Mutations in a minibinder against a YlbF family regulator

The target is a YlbF family regulator: MLATVEIIELLDLTDELSDMINQSEQMINYIEKKKQLKEDEAAQKLIKAFEEKKQQYEEVQRFGRYHPDYRQITKETRLLKRDVDMLDAVAKFKIAERELQMLLDDISEKIAHSVSKQIMVPRDGALFTDVGCGHGGSCGCNAS

The starting binder is: PSAEEVSILIALLLRLVASVYLKPRADDDDDDDDDFRRIMRRWERKLRQIAEQAWREAEEEEQ

Predicted structure:
Amino acid sequence: MLATVEIIELLDLTDELSDMINQSEQMINYIEKKKQLKEDEAAQKLIKAFEEKKQQYEEVQRFGRYHPDYRQITKETRLLKRDVDMLDAVAKFKIAERELQMLLDDISEKIAHSVSKQIMVPRDGALFTDVGCGHGGSCGCNAS
Amino acid sequence: PSAEEVSILIALLLRLVASVYLKPRADDDDDDDDDFRRIMRRWERKLRQIAEQAWREAEEEEQ
């Protein structure tokens, strides 16, 4: 058992790491882009429309492709999601979200290596460690 | 790593996730941020996997 002072020091270091993460550019940008997205009236209207269509899509998914409206609802949902994702405020938020996820994954990897080299930490599935960057086919990892 | 060290690691990792998760929500203007919750759950799951692998290594060293 570690001494009480050593445990307090470890807790303080853990809290310092938490503060560094919350003060990171990735976290600040995430919060800023989330706020800008929430304040974007046009984006919020389209997001609400997408959420309503997504509920219809989930009902269709339960009945499978034999549902009379399967193809129509699936197509409409996909197009609406693309329209949402193409909005400037949404696109900027998705980038900020991805960058925050990458920061957290980097921290997890460093923690794992500090504990043991044999510990494997999948970044979103071990198969996609490098491929996971830019998930939509537009990968910035190679452009760095 | 020993079983004691792994237990301390688990506690520290859980504290880390909780501390990061709670600080952005302290403003409390919008407490329905499902996107942030999803990011934090994914990160916690990865940290838990690290702890589980460390625990297995500690058990193997005791053989």

All structures and binding changes are computed predictions, not laboratory measurements.

With L to M at position 16, D to Q at 30, K to E at 46 and L to Y at 47, the binder is predicted to bind far more loosely than the start. No reliable pose emerges, but binder K46 originally forms a salt bridge with target D105, which glutamate would plausibly repel.

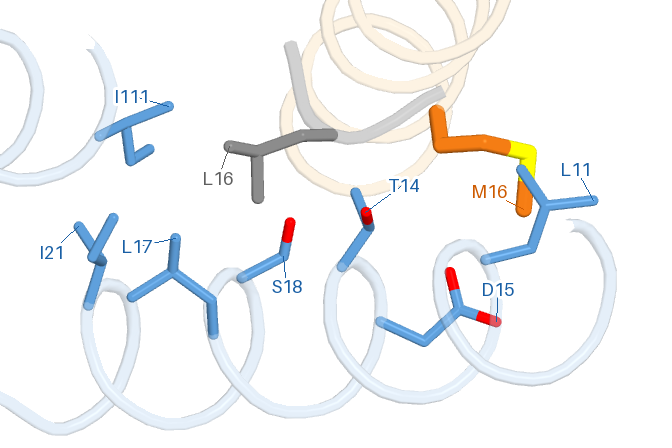
L to M at position 16 (old side chain gray, new orange), with target T14, L17 and S18 (blue). In every panel, a dashed line is a polar contact in that particular model; some don't hold up in repeat predictions, and the text doesn't count them.

Combining E to L at position 4, S to A at 19, Q to E at 53 and A to N at 54 is predicted to reduce affinity greatly. Binder Q53 and A54 lie by target I119, which may disfavor more polar neighbors, though the variant's placement is uncertain.

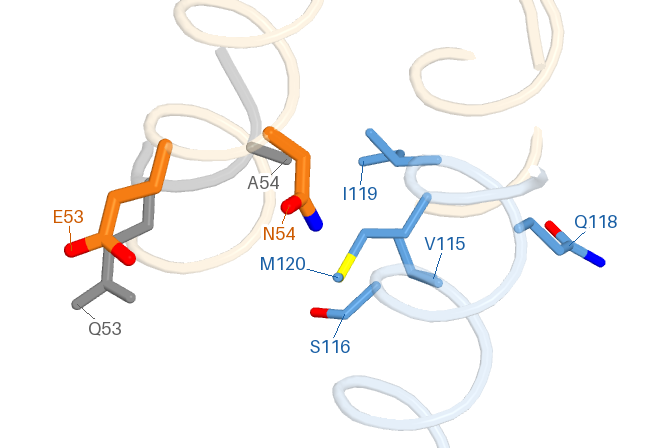
A to N at position 54 and Q to E at 53, with target V115 and I119.

If the binder takes on R to L at position 15, D to N at 29, F to Y at 36 and E to A at 57, engagement will likely be impaired. Binder Y36 keeps the phenylalanine's contacts, so likelier causes are the lost salt bridge from position 15 to target D15 and the lost hydrogen bond from 57 to target S116.

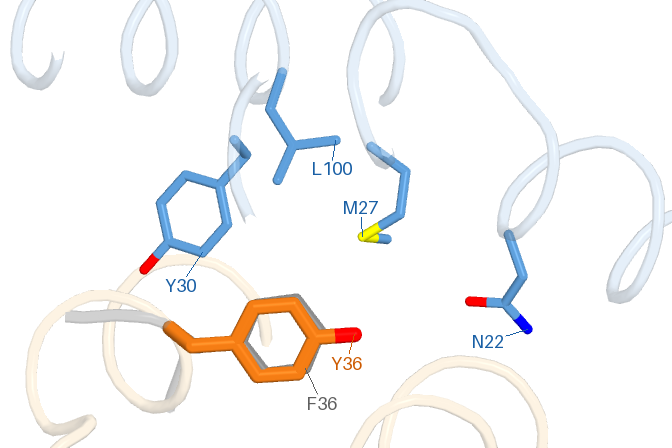
F to Y at position 36, with target M27, Y30 and L100.

Under K to R at position 23, R to M at 42, K to E at 46 and A to P at 54, predicted affinity falls sharply. The pose is unresolved, but target D124 and D105 lose their positive partners, and proline may disrupt the binder's second helix.

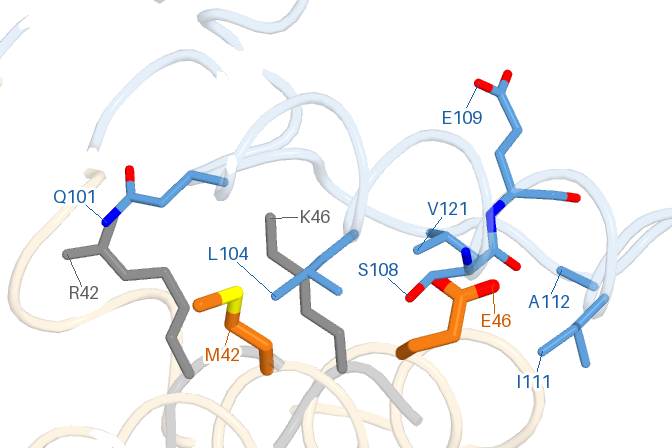
K to E at position 46 and R to M at 42, overlaid on the earlier pose, with target Q101 and S108.

Adding F to E at position 36, I to K at 39, R to N at 42 and Q to W at 53 should make binding much weaker. No dependable complex is modelled, perhaps because charges replace the hydrophobic binder residues F36 and I39 around target Y30.

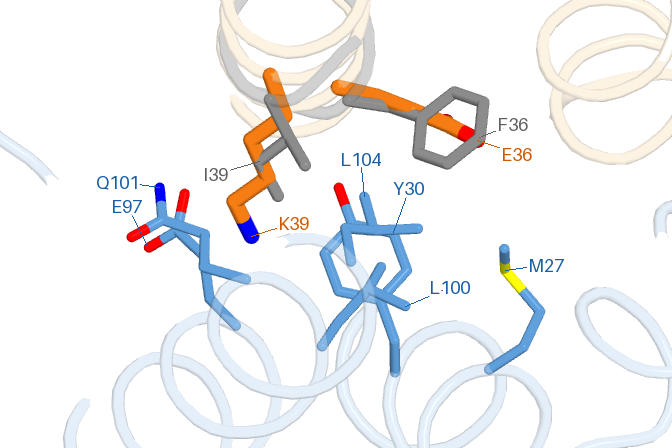
I to K at position 39 and F to E at 36, overlaid on the earlier pose, with target Y30 and L100.

With L to K at position 12, L to H at 16 and K to S at 23, the binder is expected to bind far more loosely. It cannot be placed reliably, plausibly because it loses the leucines covering target L10, L11 and L17, and a salt bridge to target D19.

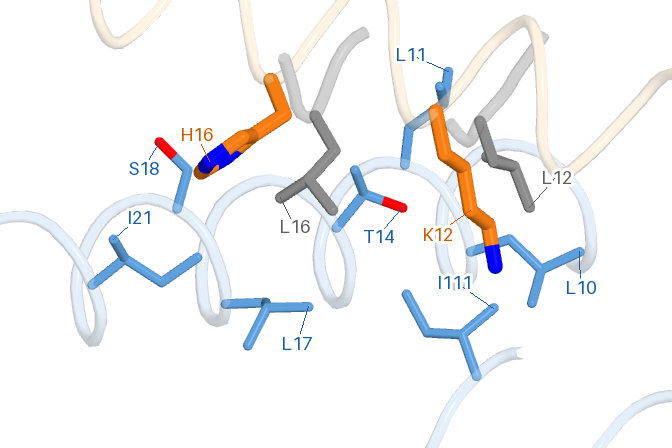
L to H at position 16 and L to K at 12, overlaid on the earlier pose, with target L10, L11 and L17.

Combining L to Y at position 9, F to I at 36, I to V at 39 and K to Q at 46 is predicted to reduce affinity greatly. Smaller side chains may cover target Y30 poorly, but without a trustworthy pose the cause stays open.

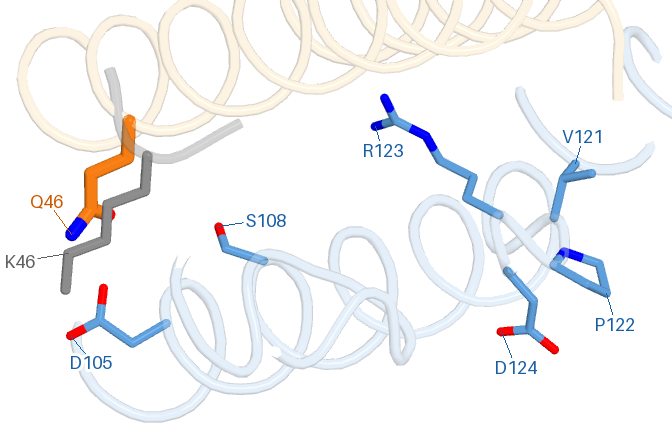
K to Q at position 46, with target D105 and P122.

If the binder takes on L to Y at position 13 and R to Y at 15, engagement will likely be impaired. Binder Y13 still meets target I111, while Y15 trades the salt bridge to target D15 for a possibly weaker hydrogen bond. The start remains the running best.

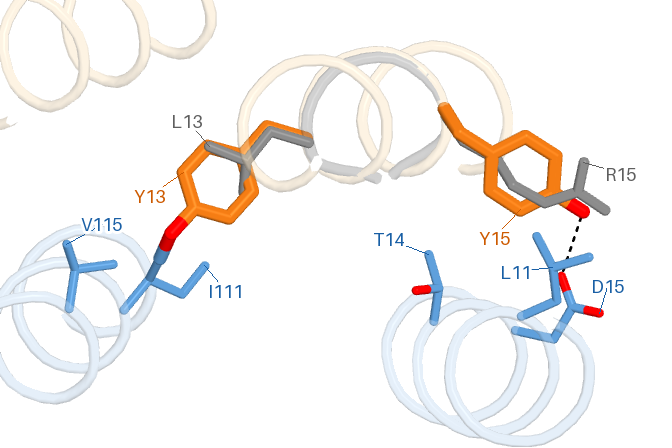
R to Y at position 15 and L to Y at 13, with target D15 and I111.

Under S to G at position 19 and E to L at 57, predicted affinity goes up. Binder G19 gains a backbone hydrogen bond to target N22, and L57 exchanges a hydrogen bond to target S116 for packing against target Q118 and I119, which suits a nonpolar side chain. Either could help, and both are carried forward.

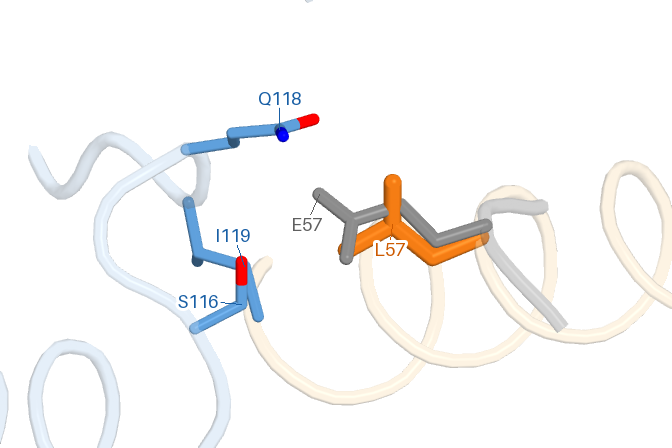
E to L at position 57, with target S116, Q118 and I119.

Adding E to A at position 4, G to S at 19, W to F at 43 and K to N at 46 should make binding weaker than the running best. Binder F43 loses the tryptophan's contact with target I21 and its hydrogen bonds to target L104 and S108. Binder N46 holds target D105 by a hydrogen bond instead of a salt bridge. No one loss is isolated.

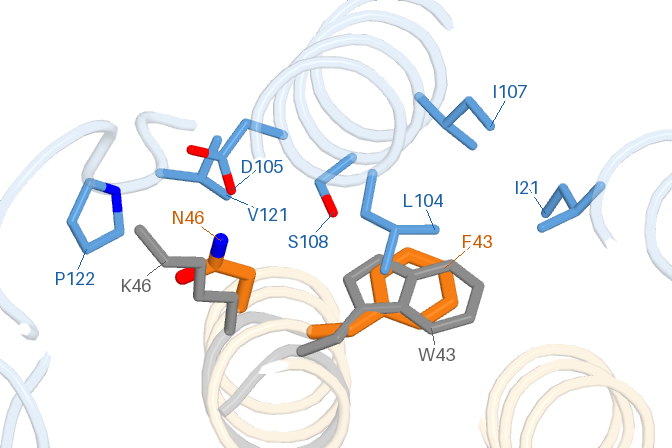
K to N at position 46 and W to F at 43, with target L104, D105 and S108.

With P to M at position 1, D to L at 27, D to S at 35 and K to N at 46, the binder is predicted to bind more tightly. Binder S35 gives up a salt bridge to target K34 but hydrogen bonds to target Y30 and E97, probably relieving the aspartate's repulsion of the latter. Binder M1 reaches target V115, while N46 lacks the bridge to target D105. All four mutations are kept.

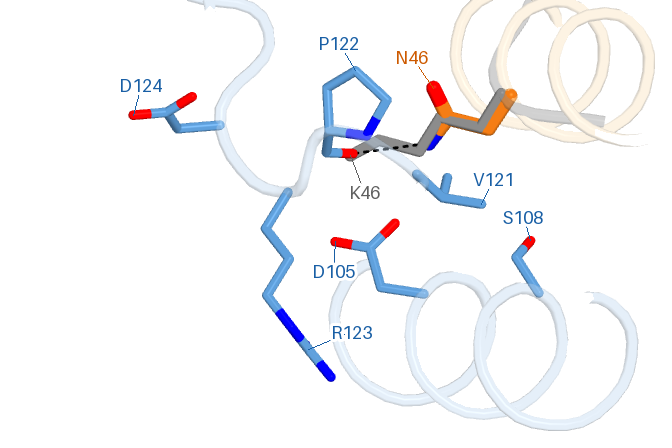
K to N at position 46, with target D105 and V121.

Combining L to Y at position 9, I to T at 39, I to G at 50 and L to W at 57 is predicted to reduce affinity greatly. Position 39 now only grazes target E97 and L100, and glycine at 50 abandons the packing on target I111, A112, I119 and V121. Lost hydrophobic bulk is a likely cause.

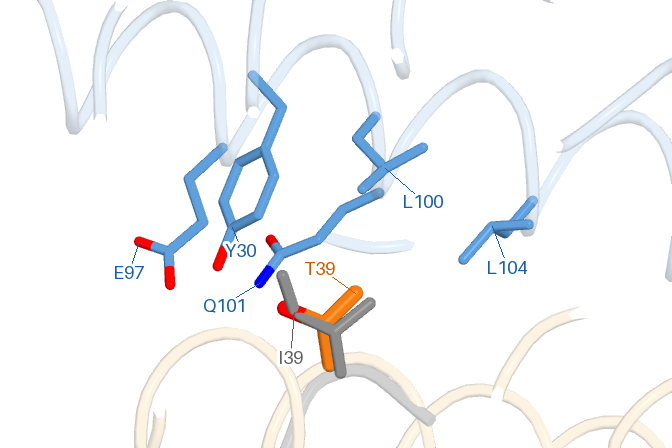
I to T at position 39, with target E97 and L100.

If the binder takes on A to R at position 11 and D to E at 34, engagement will likely be about the same. Neither original residue has a stable target contact, and binder R11 only brushes target I7. Neither mutation is kept.

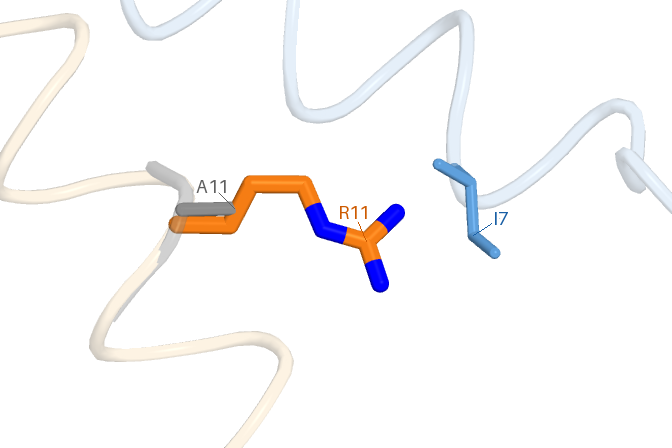
A to R at position 11, with target I7.

Under P to A at position 24, R to N at 37 and W to F at 43, predicted affinity goes up. Binder A24 rests against target M27, and binder A24 and V20 gain backbone hydrogen bonds to target N22 as G19 loses its own. Binder K23 adds hydrogen bonds to target D15 and S18. Removing proline may seat the first helix better, offsetting the hydrogen bonds again lost at position 43. This variant becomes the running best.

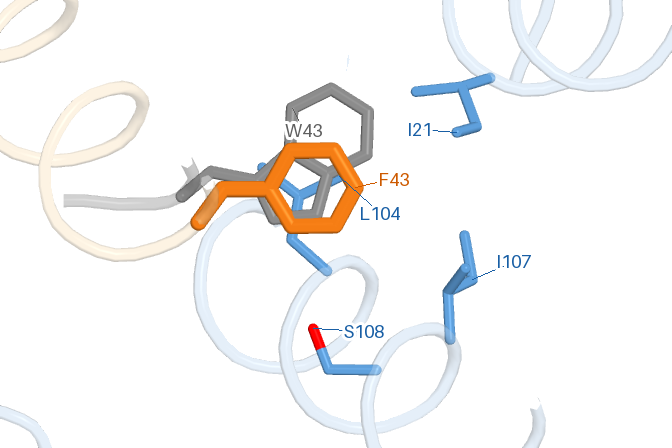
W to F at position 43, with target I21, L104 and S108.

Adding G to P at position 19, D to F at 34 and I to Q at 39 should make binding much weaker. Binder Q39 hydrogen bonds to target E97 but leaves target L100. Proline may also distort the first helix, where binder L16, V20 and K23 all lose contacts.

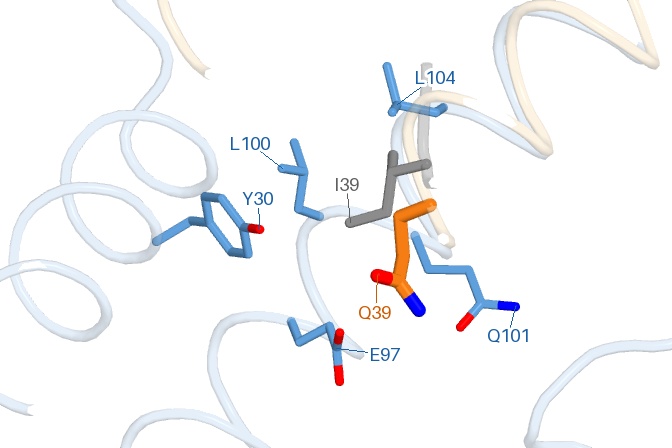
I to Q at position 39, with target E97, L100 and Q101.

With L to Q at position 16, G to T at 19, V to Y at 20 and S to D at 35, the binder is expected to bind far more loosely. The pose shifts, positions 16 and 20 leave the hydrophobic target residues L17 and I21, and a negative charge returns beside target E97.

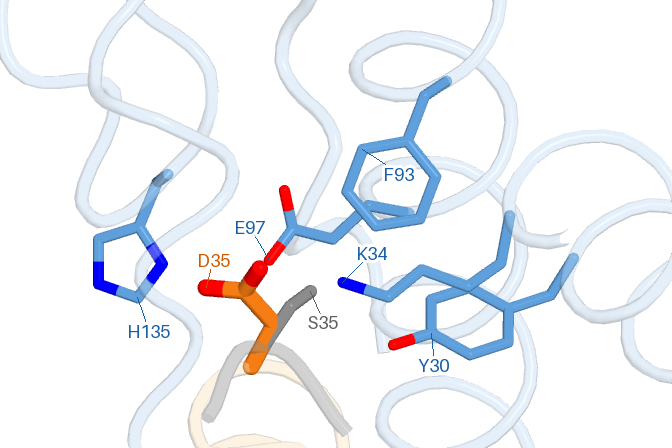
S to D at position 35, with target K34, F93 and E97.

Combining M to P at position 1, V to A at 6, Q to A at 49 and L to E at 57 is predicted to reduce affinity. Position 49 loses target P122 and position 57 loses target Q118 and I119, suggesting that packing along this loop matters.

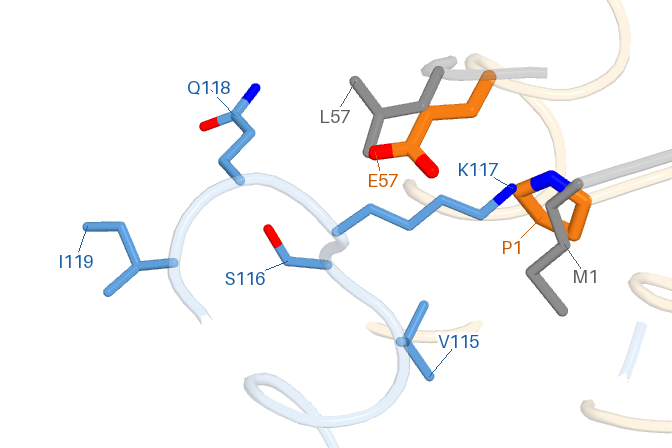
L to E at position 57 and M to P at 1, with target V115, Q118 and I119.

The best design carries M1, G19, A24, L27, S35, N37, F43, N46 and L57, and is predicted to bind far better than the start: MSAEEVSILIALLLRLVAGVYLKARALDDDDDDDSFNRIMRRFERNLRQIAEQAWRLAEEEEQ

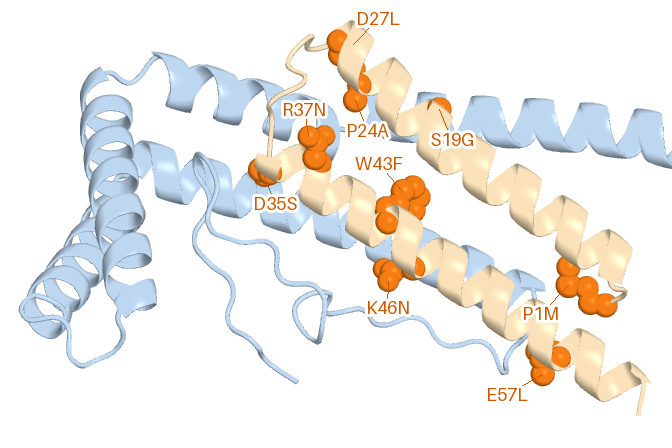
The final complex, with the target pale blue, the binder pale orange and mutated side chains as orange spheres.

The predictions favor hydrophobic side chains along both binder helices, although no mutation is tested alone. Binder L12, L16 and V20 cover the target helix from L10 to I21, and binder F36, I39 and an aromatic residue at 43 cover target Y30, L100 and L104. Binder I50 and L57 pack around target I119. Among polar contacts, the predictions favor positive residues at binder positions 15, 23 and 42, facing target D15, D19 and D105, and a small neutral hydrogen bonder at 35. They disfavor variants with polar or much smaller residues at the hydrophobic positions, acids facing target E97 or D105, or new prolines within the helices.